The starting design is an antibody Fv modelled against a bacterial DUF951 domain-containing protein, with loops from both its heavy and light chains resting on a patch of target strands and loops.

Target sequence: MIDKIQVGDILELPKKHPCGGNRWIVLFSGVDIKLKCEKCGRIVMLPRIEVRRKAKKVGEVNLEELLKYE

Starting design: VH: EVQLLESGGGLVQPGGSLRLSCAASGFTFSDYDMSWVRQAPGKGLEWVSSITSITGYTYYADSVKGRFTISRDNSKNTLYLQMNSLRAEDTAVYYCARGLGIPGYDGDDEVVWGQGTTVTVSS VL: QAVLTQPASLSASPGASASLTCTLRSGLSVEKQLIYWYQQKPGSPPQYLLRYFDDSGKQQGSGVPSRFSGSKDASANAGILLISGLQSEDEADYYCMIEYGMDDVFGGGTKLTVL

Computed backbone of the complex, before any changes:
């Protein structure tokens, strides 16, 4: 279970998105987490508790790269 | 067998309201994002609205924002579309769909379409 | 400008192949898009055929014959539905769809006639 989820984190989730990607960029971190698929750009919202239980942090993007994922 | 069955269509005057239902069976309804898609007579498919399985977030096409409300009752395995302030251009067959384009992150399952229910908005 | 453009109609002979295109508007790249394909016969609801992003992100719908396949033409900025060994029952309307931000967007559809 990951402790912190911050904007710019790259998270890996255990199940793949239909595009084949399983890495997600955190766009918003509150009681729900807004994630953008690194491979196809699909945006989803997941509960913070679910993300904490299932995800692992595998990287992060800087502010300049984050603006590309808006 | 996965099944989606829409109901609640009919003839309504402009400015009127209708509530559509979609009864789901053969799968764990609460695990799936659900959508409404419509098709005007002789026209193509138009996405109307989606609702997420886990968070219950709702999304709408610009053409229906403020007039239509998507909702779900997981205890009844039912998806709803409340349509208010109906206009002639809302005349269409309305389909519910499971897994139509994914607002969620899970997606091994294929897209499933319902049979459709017809809404006619005419004075 | 439409997000997705499909030709309104296409004709092909039985036994031949049909290549149905789904072109993205300028500013979008097909290489970044998951493309969904649906078949609709007259008087019937749409049926899911397949989705395609690349070899690691694709799915054939249950019961959909292997002669239906998805691909992309990057130079044309288009998703492709290939139907080989055309049969008379393949005569239908075909729609592409993409996930566009948090919305879903359909193409206008192609009527395939098998002559």

All structures and binding effects described here are predicted by computation, and none is measured in the laboratory. Numbering runs sequentially along each chain, and binder residues are marked heavy or light.

The heavy chain lies against target Leu13, Asp32 and the stretch from Met45 to Pro47. The light chain covers target Pro18, Cys19, Lys39 and Cys40, while its CDR-L3 holds target Arg42 with backbone hydrogen bonds and acidic side chains.

The first mutant is light Q33K, in CDR-L1, where the glutamine has no lasting contact with the target. It outperforms the starting design in silico and is carried forward. The lysine only grazes target Cys40, too little to explain the gain.

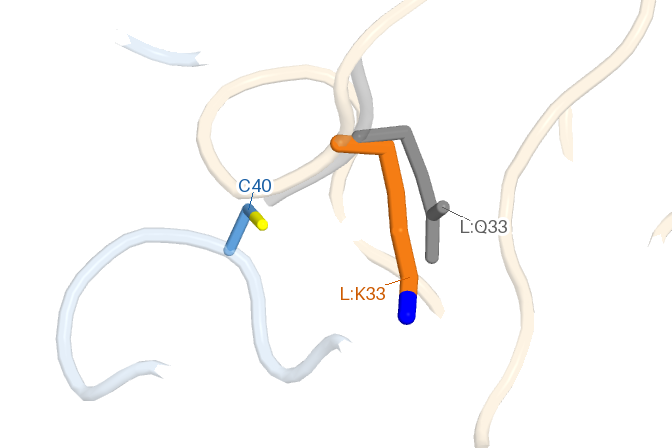
Light Q33K beside target Cys40, with the old side chain in gray, the new one in orange and the target in blue. In every panel, a dashed line is a polar contact in that particular model; the text follows the consensus of the predictions, so the two can differ.

Light R51F replaces a framework arginine that rests on target Pro18. By the model, the mutant is less likely to bind than the best design so far, and arginine stays. Phenylalanine still meets Pro18, but light Leu34 loses that contact, while heavy Tyr105 and Asp106 reach target Trp24 and Lys15, respectively. The ring may shift how the binder sits.

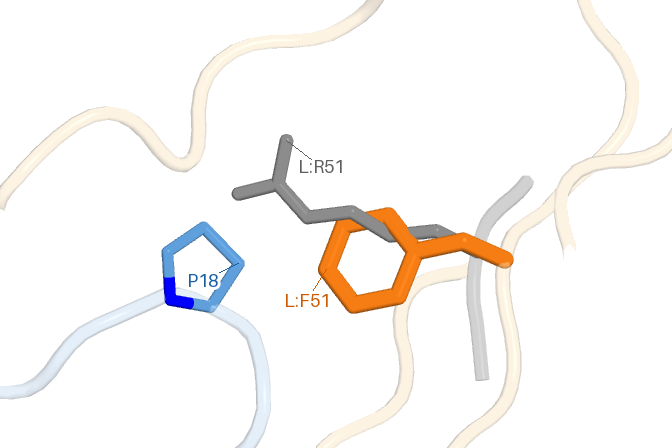
Light R51F with target Pro18.

In CDR-L2, light G57S adds a side chain where glycine only brushes target Pro18, Cys19 and Gly20. The mutant is more likely to bind, by the model, and is kept. Serine lies against Cys19 and hydrogen-bonds to its backbone. Elsewhere, heavy Tyr57 gains target Leu46 and Pro47, and light Ser56 loses its hydrogen bond to target Lys39. Closer packing on Cys19 plausibly helps.

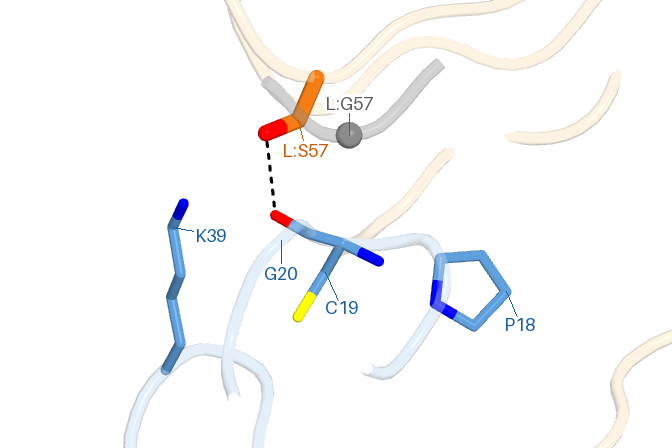
Light G57S with target Pro18, Cys19, Gly20 and Lys39.

Light S57L exchanges that serine, with its hold on target Cys19, for a branched hydrocarbon. It underperforms by a wide margin in silico and is dropped. The model cannot place this binder reliably, so there are no contacts to explain the loss.

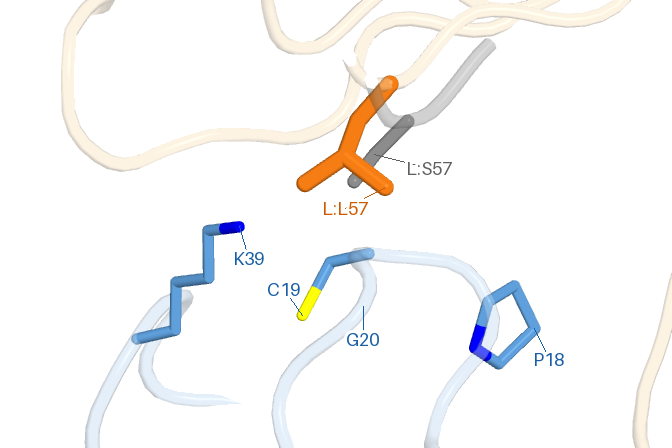
Light S57L beside target Pro18 to Gly20 and Lys39.

Light S57A removes only the hydroxyl of the serine bonded to target Cys19. The mutant performs about equally in silico, and serine is retained. Alanine still sits against Cys19, although heavy Tyr57 slips off target Pro47. The hydrogen bond therefore appears dispensable.

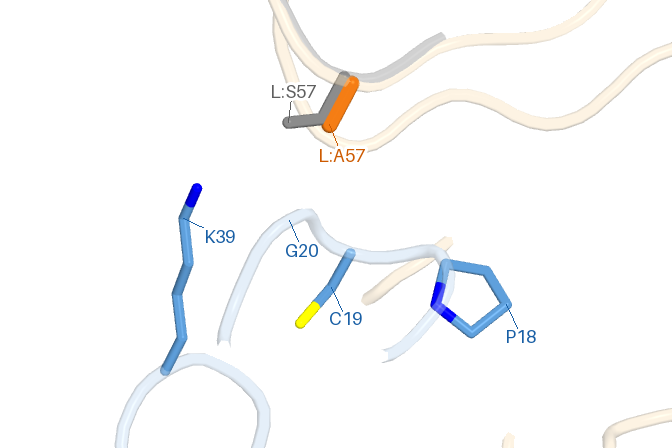
Light S57A with target Pro18, Cys19, Gly20 and Lys39.

Light E99D shortens a CDR-L3 glutamate that hydrogen-bonds to target His17 and lies along target Arg42 in a salt bridge. Binding becomes far less likely, by the model, so glutamate remains. Aspartate touches Arg42 but makes neither polar interaction, and the backbone hydrogen bond between light Gly101 and Arg42 also goes. With one methylene fewer, the carboxylate probably cannot reach its partners.

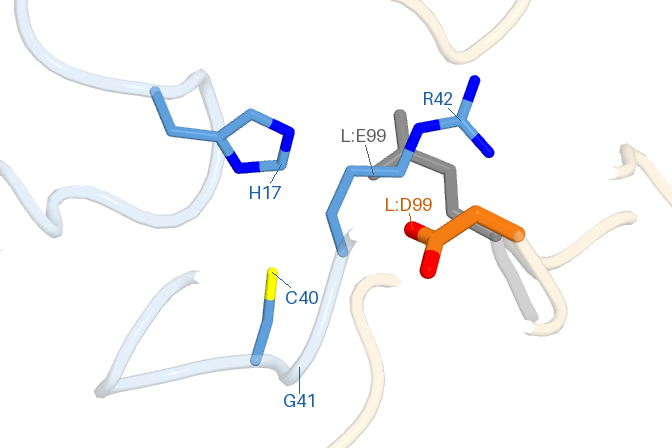
Light E99D with target His17, Cys40, Gly41 and Arg42.

Heavy Y57R alters a CDR-H2 tyrosine that hydrogen-bonds to target Asp32 and spreads over it and target Met45, Leu46 and Pro47. The mutant underperforms in silico and is set aside. Arginine forms a salt bridge with Asp32 but gives up the packing, which suggests that a charge pair cannot replace a ring on this largely nonpolar surface.

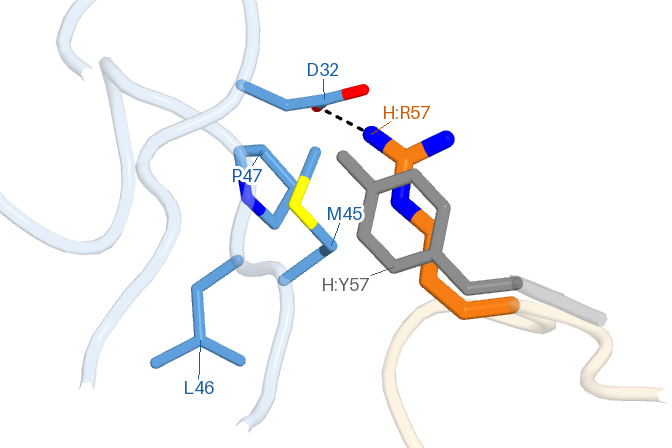
Heavy Y57R with target Asp32, Met45, Leu46 and Pro47.

Light M102T changes a CDR-L3 methionine that leans on target Ile43 and has a backbone hydrogen bond with target Arg42. The model finds this mutant less likely to bind, and methionine stays. Threonine touches Ile43 but lacks the hydrogen bond. Its short, branched side chain may fit Ile43 less well than flexible methionine does.

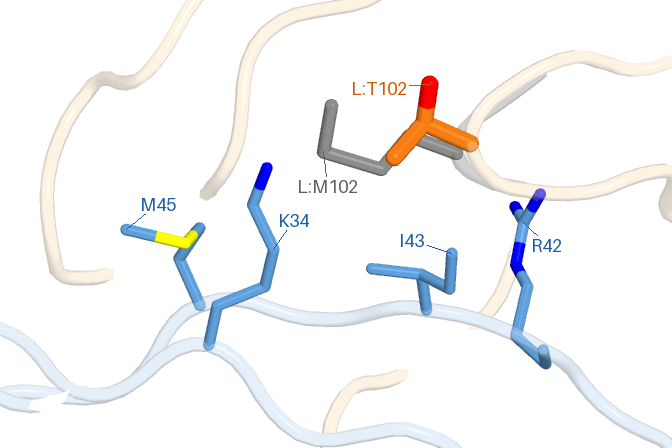
Light M102T with target Lys34, Arg42, Ile43 and Met45.

Light L34V trims the CDR-L1 leucine that covers target Pro18 and Cys19. In silico it underperforms, leaving leucine in place. Valine keeps both contacts, but light Phe53 parts from target Cys40, so the longer side chain may support the neighbouring packing.

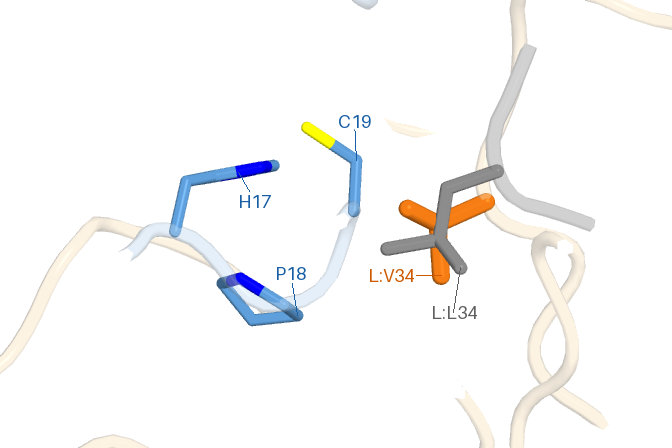
Light L34V beside target His17, Pro18 and Cys19.

Light E99Q keeps the length but removes the charge of the glutamate that engages target His17 and Arg42. By the model it is less likely to bind, and it is not adopted. Glutamine lies against Arg42 with no salt bridge and no hydrogen bond to His17. Taken with the aspartate result, this implies that both charge and reach matter.

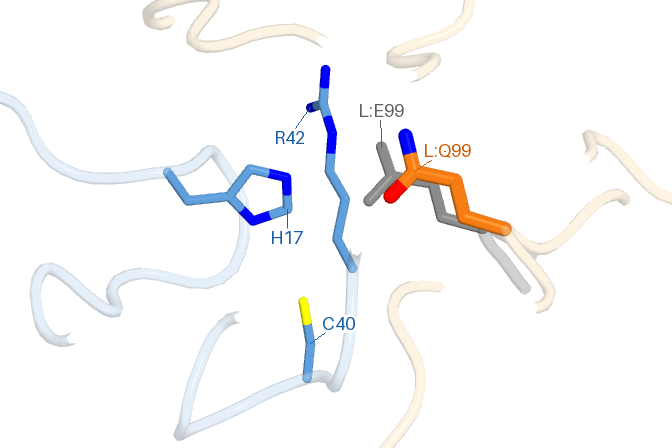
Light E99Q with target His17, Cys40 and Arg42.

Heavy G104F puts an aromatic ring into CDR-H3, where glycine scarcely meets target Lys15. The mutant outperforms the best design so far in silico and takes its place. Phenylalanine settles on target Leu13 and Leu46, probably burying hydrophobic surface that glycine cannot cover.

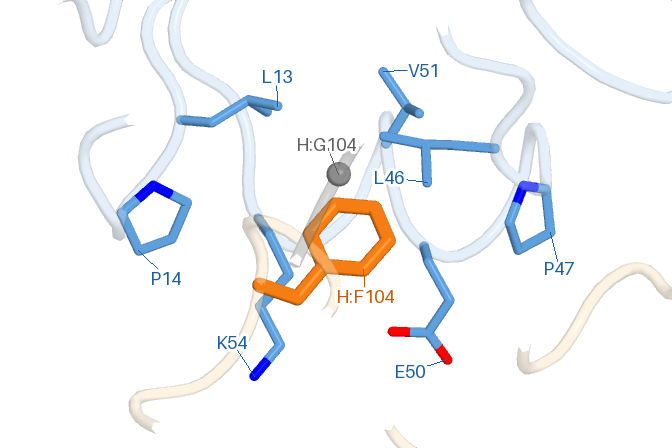
Heavy G104F, with the old binder laid onto the new pose, near target residues including Leu13, Leu46 and Pro47.

Light M102T is tried again, now alongside heavy Phe104, with the methionine still contacting target Arg42 and Ile43. It again underperforms in silico and is discarded. This time threonine keeps both the backbone hydrogen bond and the Ile43 contact, pointing to side-chain fit as the likelier cause.

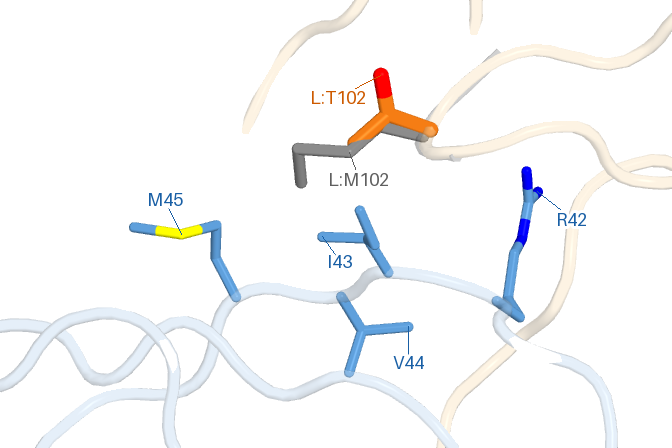
Light M102T with target Arg42, Ile43, Val44 and Met45.

Heavy F104Y adds a hydroxyl to the ring lying on target Leu13 and Leu46. The result is less likely to bind, by the model, and phenylalanine is kept. Tyrosine leaves both leucines and only skims target Lys15, Lys16 and Val44, while heavy Tyr105 comes against Lys15. The cost of burying a hydroxyl among hydrocarbons may displace the ring.

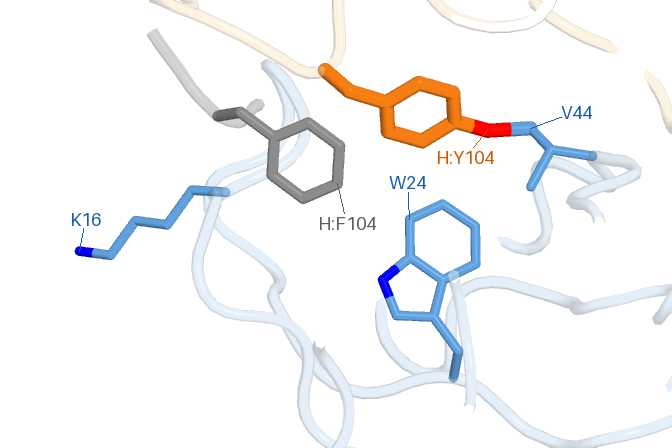
Heavy F104Y, with the old binder laid onto the new pose, near target Lys16, Trp24 and Val44.

Light S57Y substitutes a large aromatic residue for the serine that touches and bonds to target Cys19. The model rates it about as likely to bind, so serine stays. Tyrosine covers target Cys19 and Gly20 and hydrogen-bonds to target Lys16, but the bond to Cys19 disappears, as does light Leu34's contact there. Gains and losses may cancel, and bulk alone seems no obstacle.

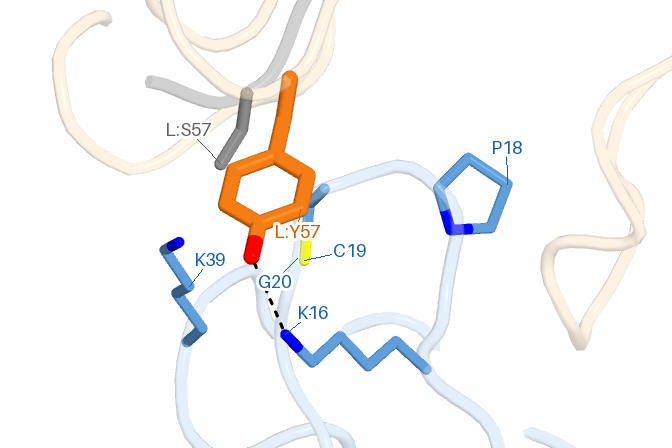
Light S57Y with target Lys16, Pro18, Cys19, Gly20 and Lys39.

Light M102V places a small nonpolar residue where methionine meets target Arg42 and Ile43. This mutant underperforms in silico and is not kept. Both contacts persist. Because valine shares threonine's shape without its hydroxyl, shortness or branching is a more likely fault than polarity.

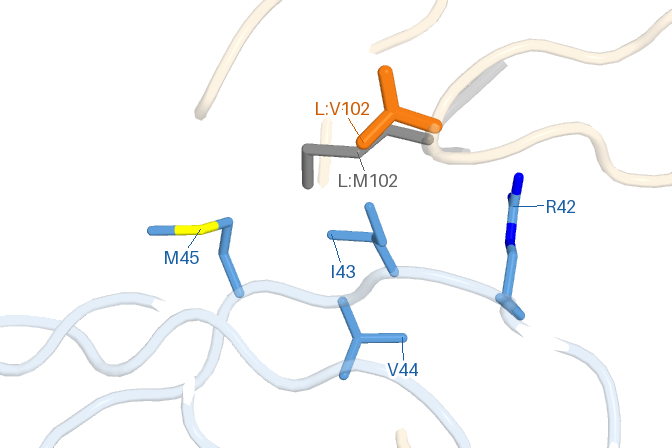
Light M102V beside target Arg42 to Met45.

Light S57K brings a positive charge to the serine's place on target Cys19. By the model, the mutant is much less likely to bind, and it is rejected. Lysine lies over target Cys19 and Gly20 but comes close to target Lys16. Repulsion would explain why it fares so differently from neutral tyrosine, and a new contact between heavy Pro103 and target Arg42 does not compensate.

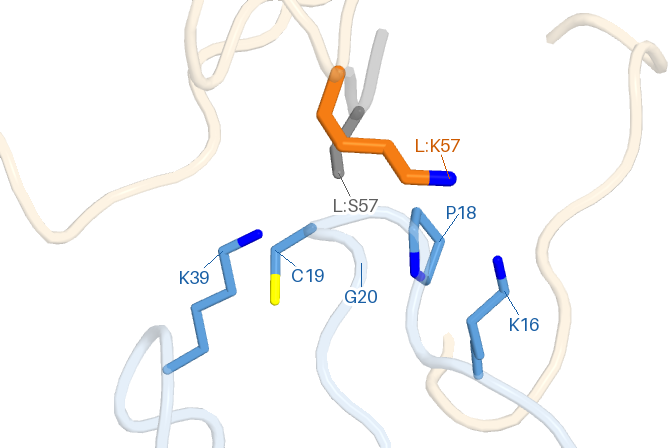
Light S57K with target Lys16, Pro18, Cys19, Gly20 and Lys39.

Heavy Y105R replaces a CDR-H3 tyrosine that, in the best design so far, has only a glancing contact with target Lys15. It underperforms severely in silico, and tyrosine remains. The arginine makes a backbone hydrogen bond with Lys15, while heavy Ile54 gains target Pro47 and heavy Thr55 gains target Asp32. These contacts do not explain the loss, though added positive charge near target lysines may contribute.

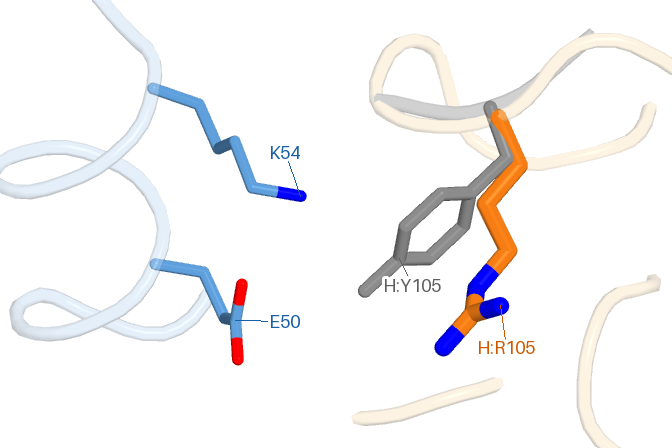
Heavy Y105R with target Glu50 and Lys54.

Heavy T55S removes a methyl group from a CDR-H2 threonine resting on target Pro47. The mutant is more likely to bind, by the model, and is adopted. Serine hardly touches Pro47, but neighbouring heavy Ile54 regains the contact it had there at the start. The smaller residue may leave the isoleucine room to settle.

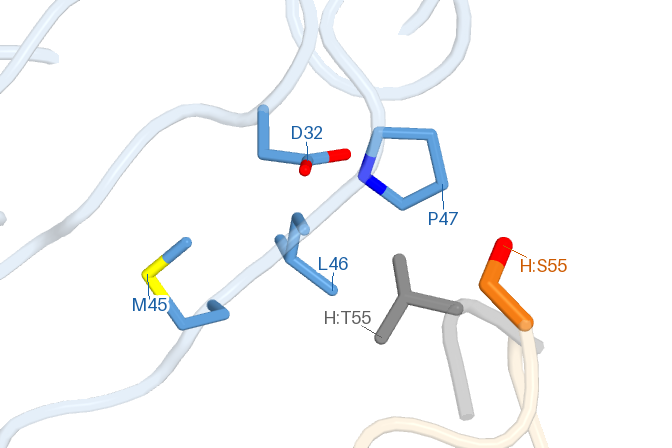
Heavy T55S with target Asp32, Met45, Leu46 and Pro47.

The best design overall combines light Q33K and G57S with heavy G104F and T55S. It far outperforms the starting design in silico, and its interface is predicted with confidence.

Final design: VH: EVQLLESGGGLVQPGGSLRLSCAASGFTFSDYDMSWVRQAPGKGLEWVSSITSISGYTYYADSVKGRFTISRDNSKNTLYLQMNSLRAEDTAVYYCARGLGIPFYDGDDEVVWGQGTTVTVSS VL: QAVLTQPASLSASPGASASLTCTLRSGLSVEKKLIYWYQQKPGSPPQYLLRYFDDSSKQQGSGVPSRFSGSKDASANAGILLISGLQSEDEADYYCMIEYGMDDVFGGGTKLTVL

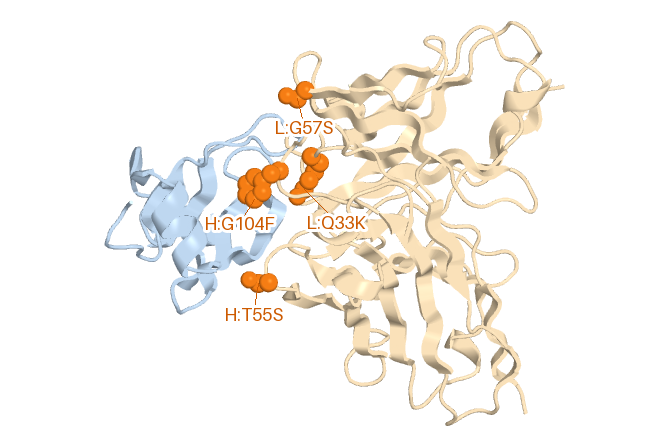
The whole final complex, with the target in pale blue, the binder in pale orange and the side chains that differ from the start as orange spheres.

The predictions favor a binder that surrounds target Arg42 with acidic and backbone partners and covers the nonpolar surfaces nearby. Light position 99 needs the length and charge of glutamate to engage target His17 and Arg42, alongside a salt bridge from light Asp104. Long, flexible light Met102 suits target Ile43. On the heavy chain, the model prefers Phe104 on target Leu13 and Leu46, Tyr57 across target Asp32 and Met45 to Pro47, and a small Ser55 beside Ile54.

Around target Pro18 and Cys19, the favored residues are light Leu34 and Arg51, with serine, alanine or tyrosine at light position 57. Lysine is preferred at light position 33, where in the final complex it hydrogen-bonds to the backbone of target Cys40. The predictions argue against shortening light Leu34, Glu99 or Met102, neutralizing light Glu99, placing phenylalanine at light 51 or leucine or lysine at light 57, adding a hydroxyl to heavy Phe104, and replacing heavy Tyr57 or Tyr105 with arginine.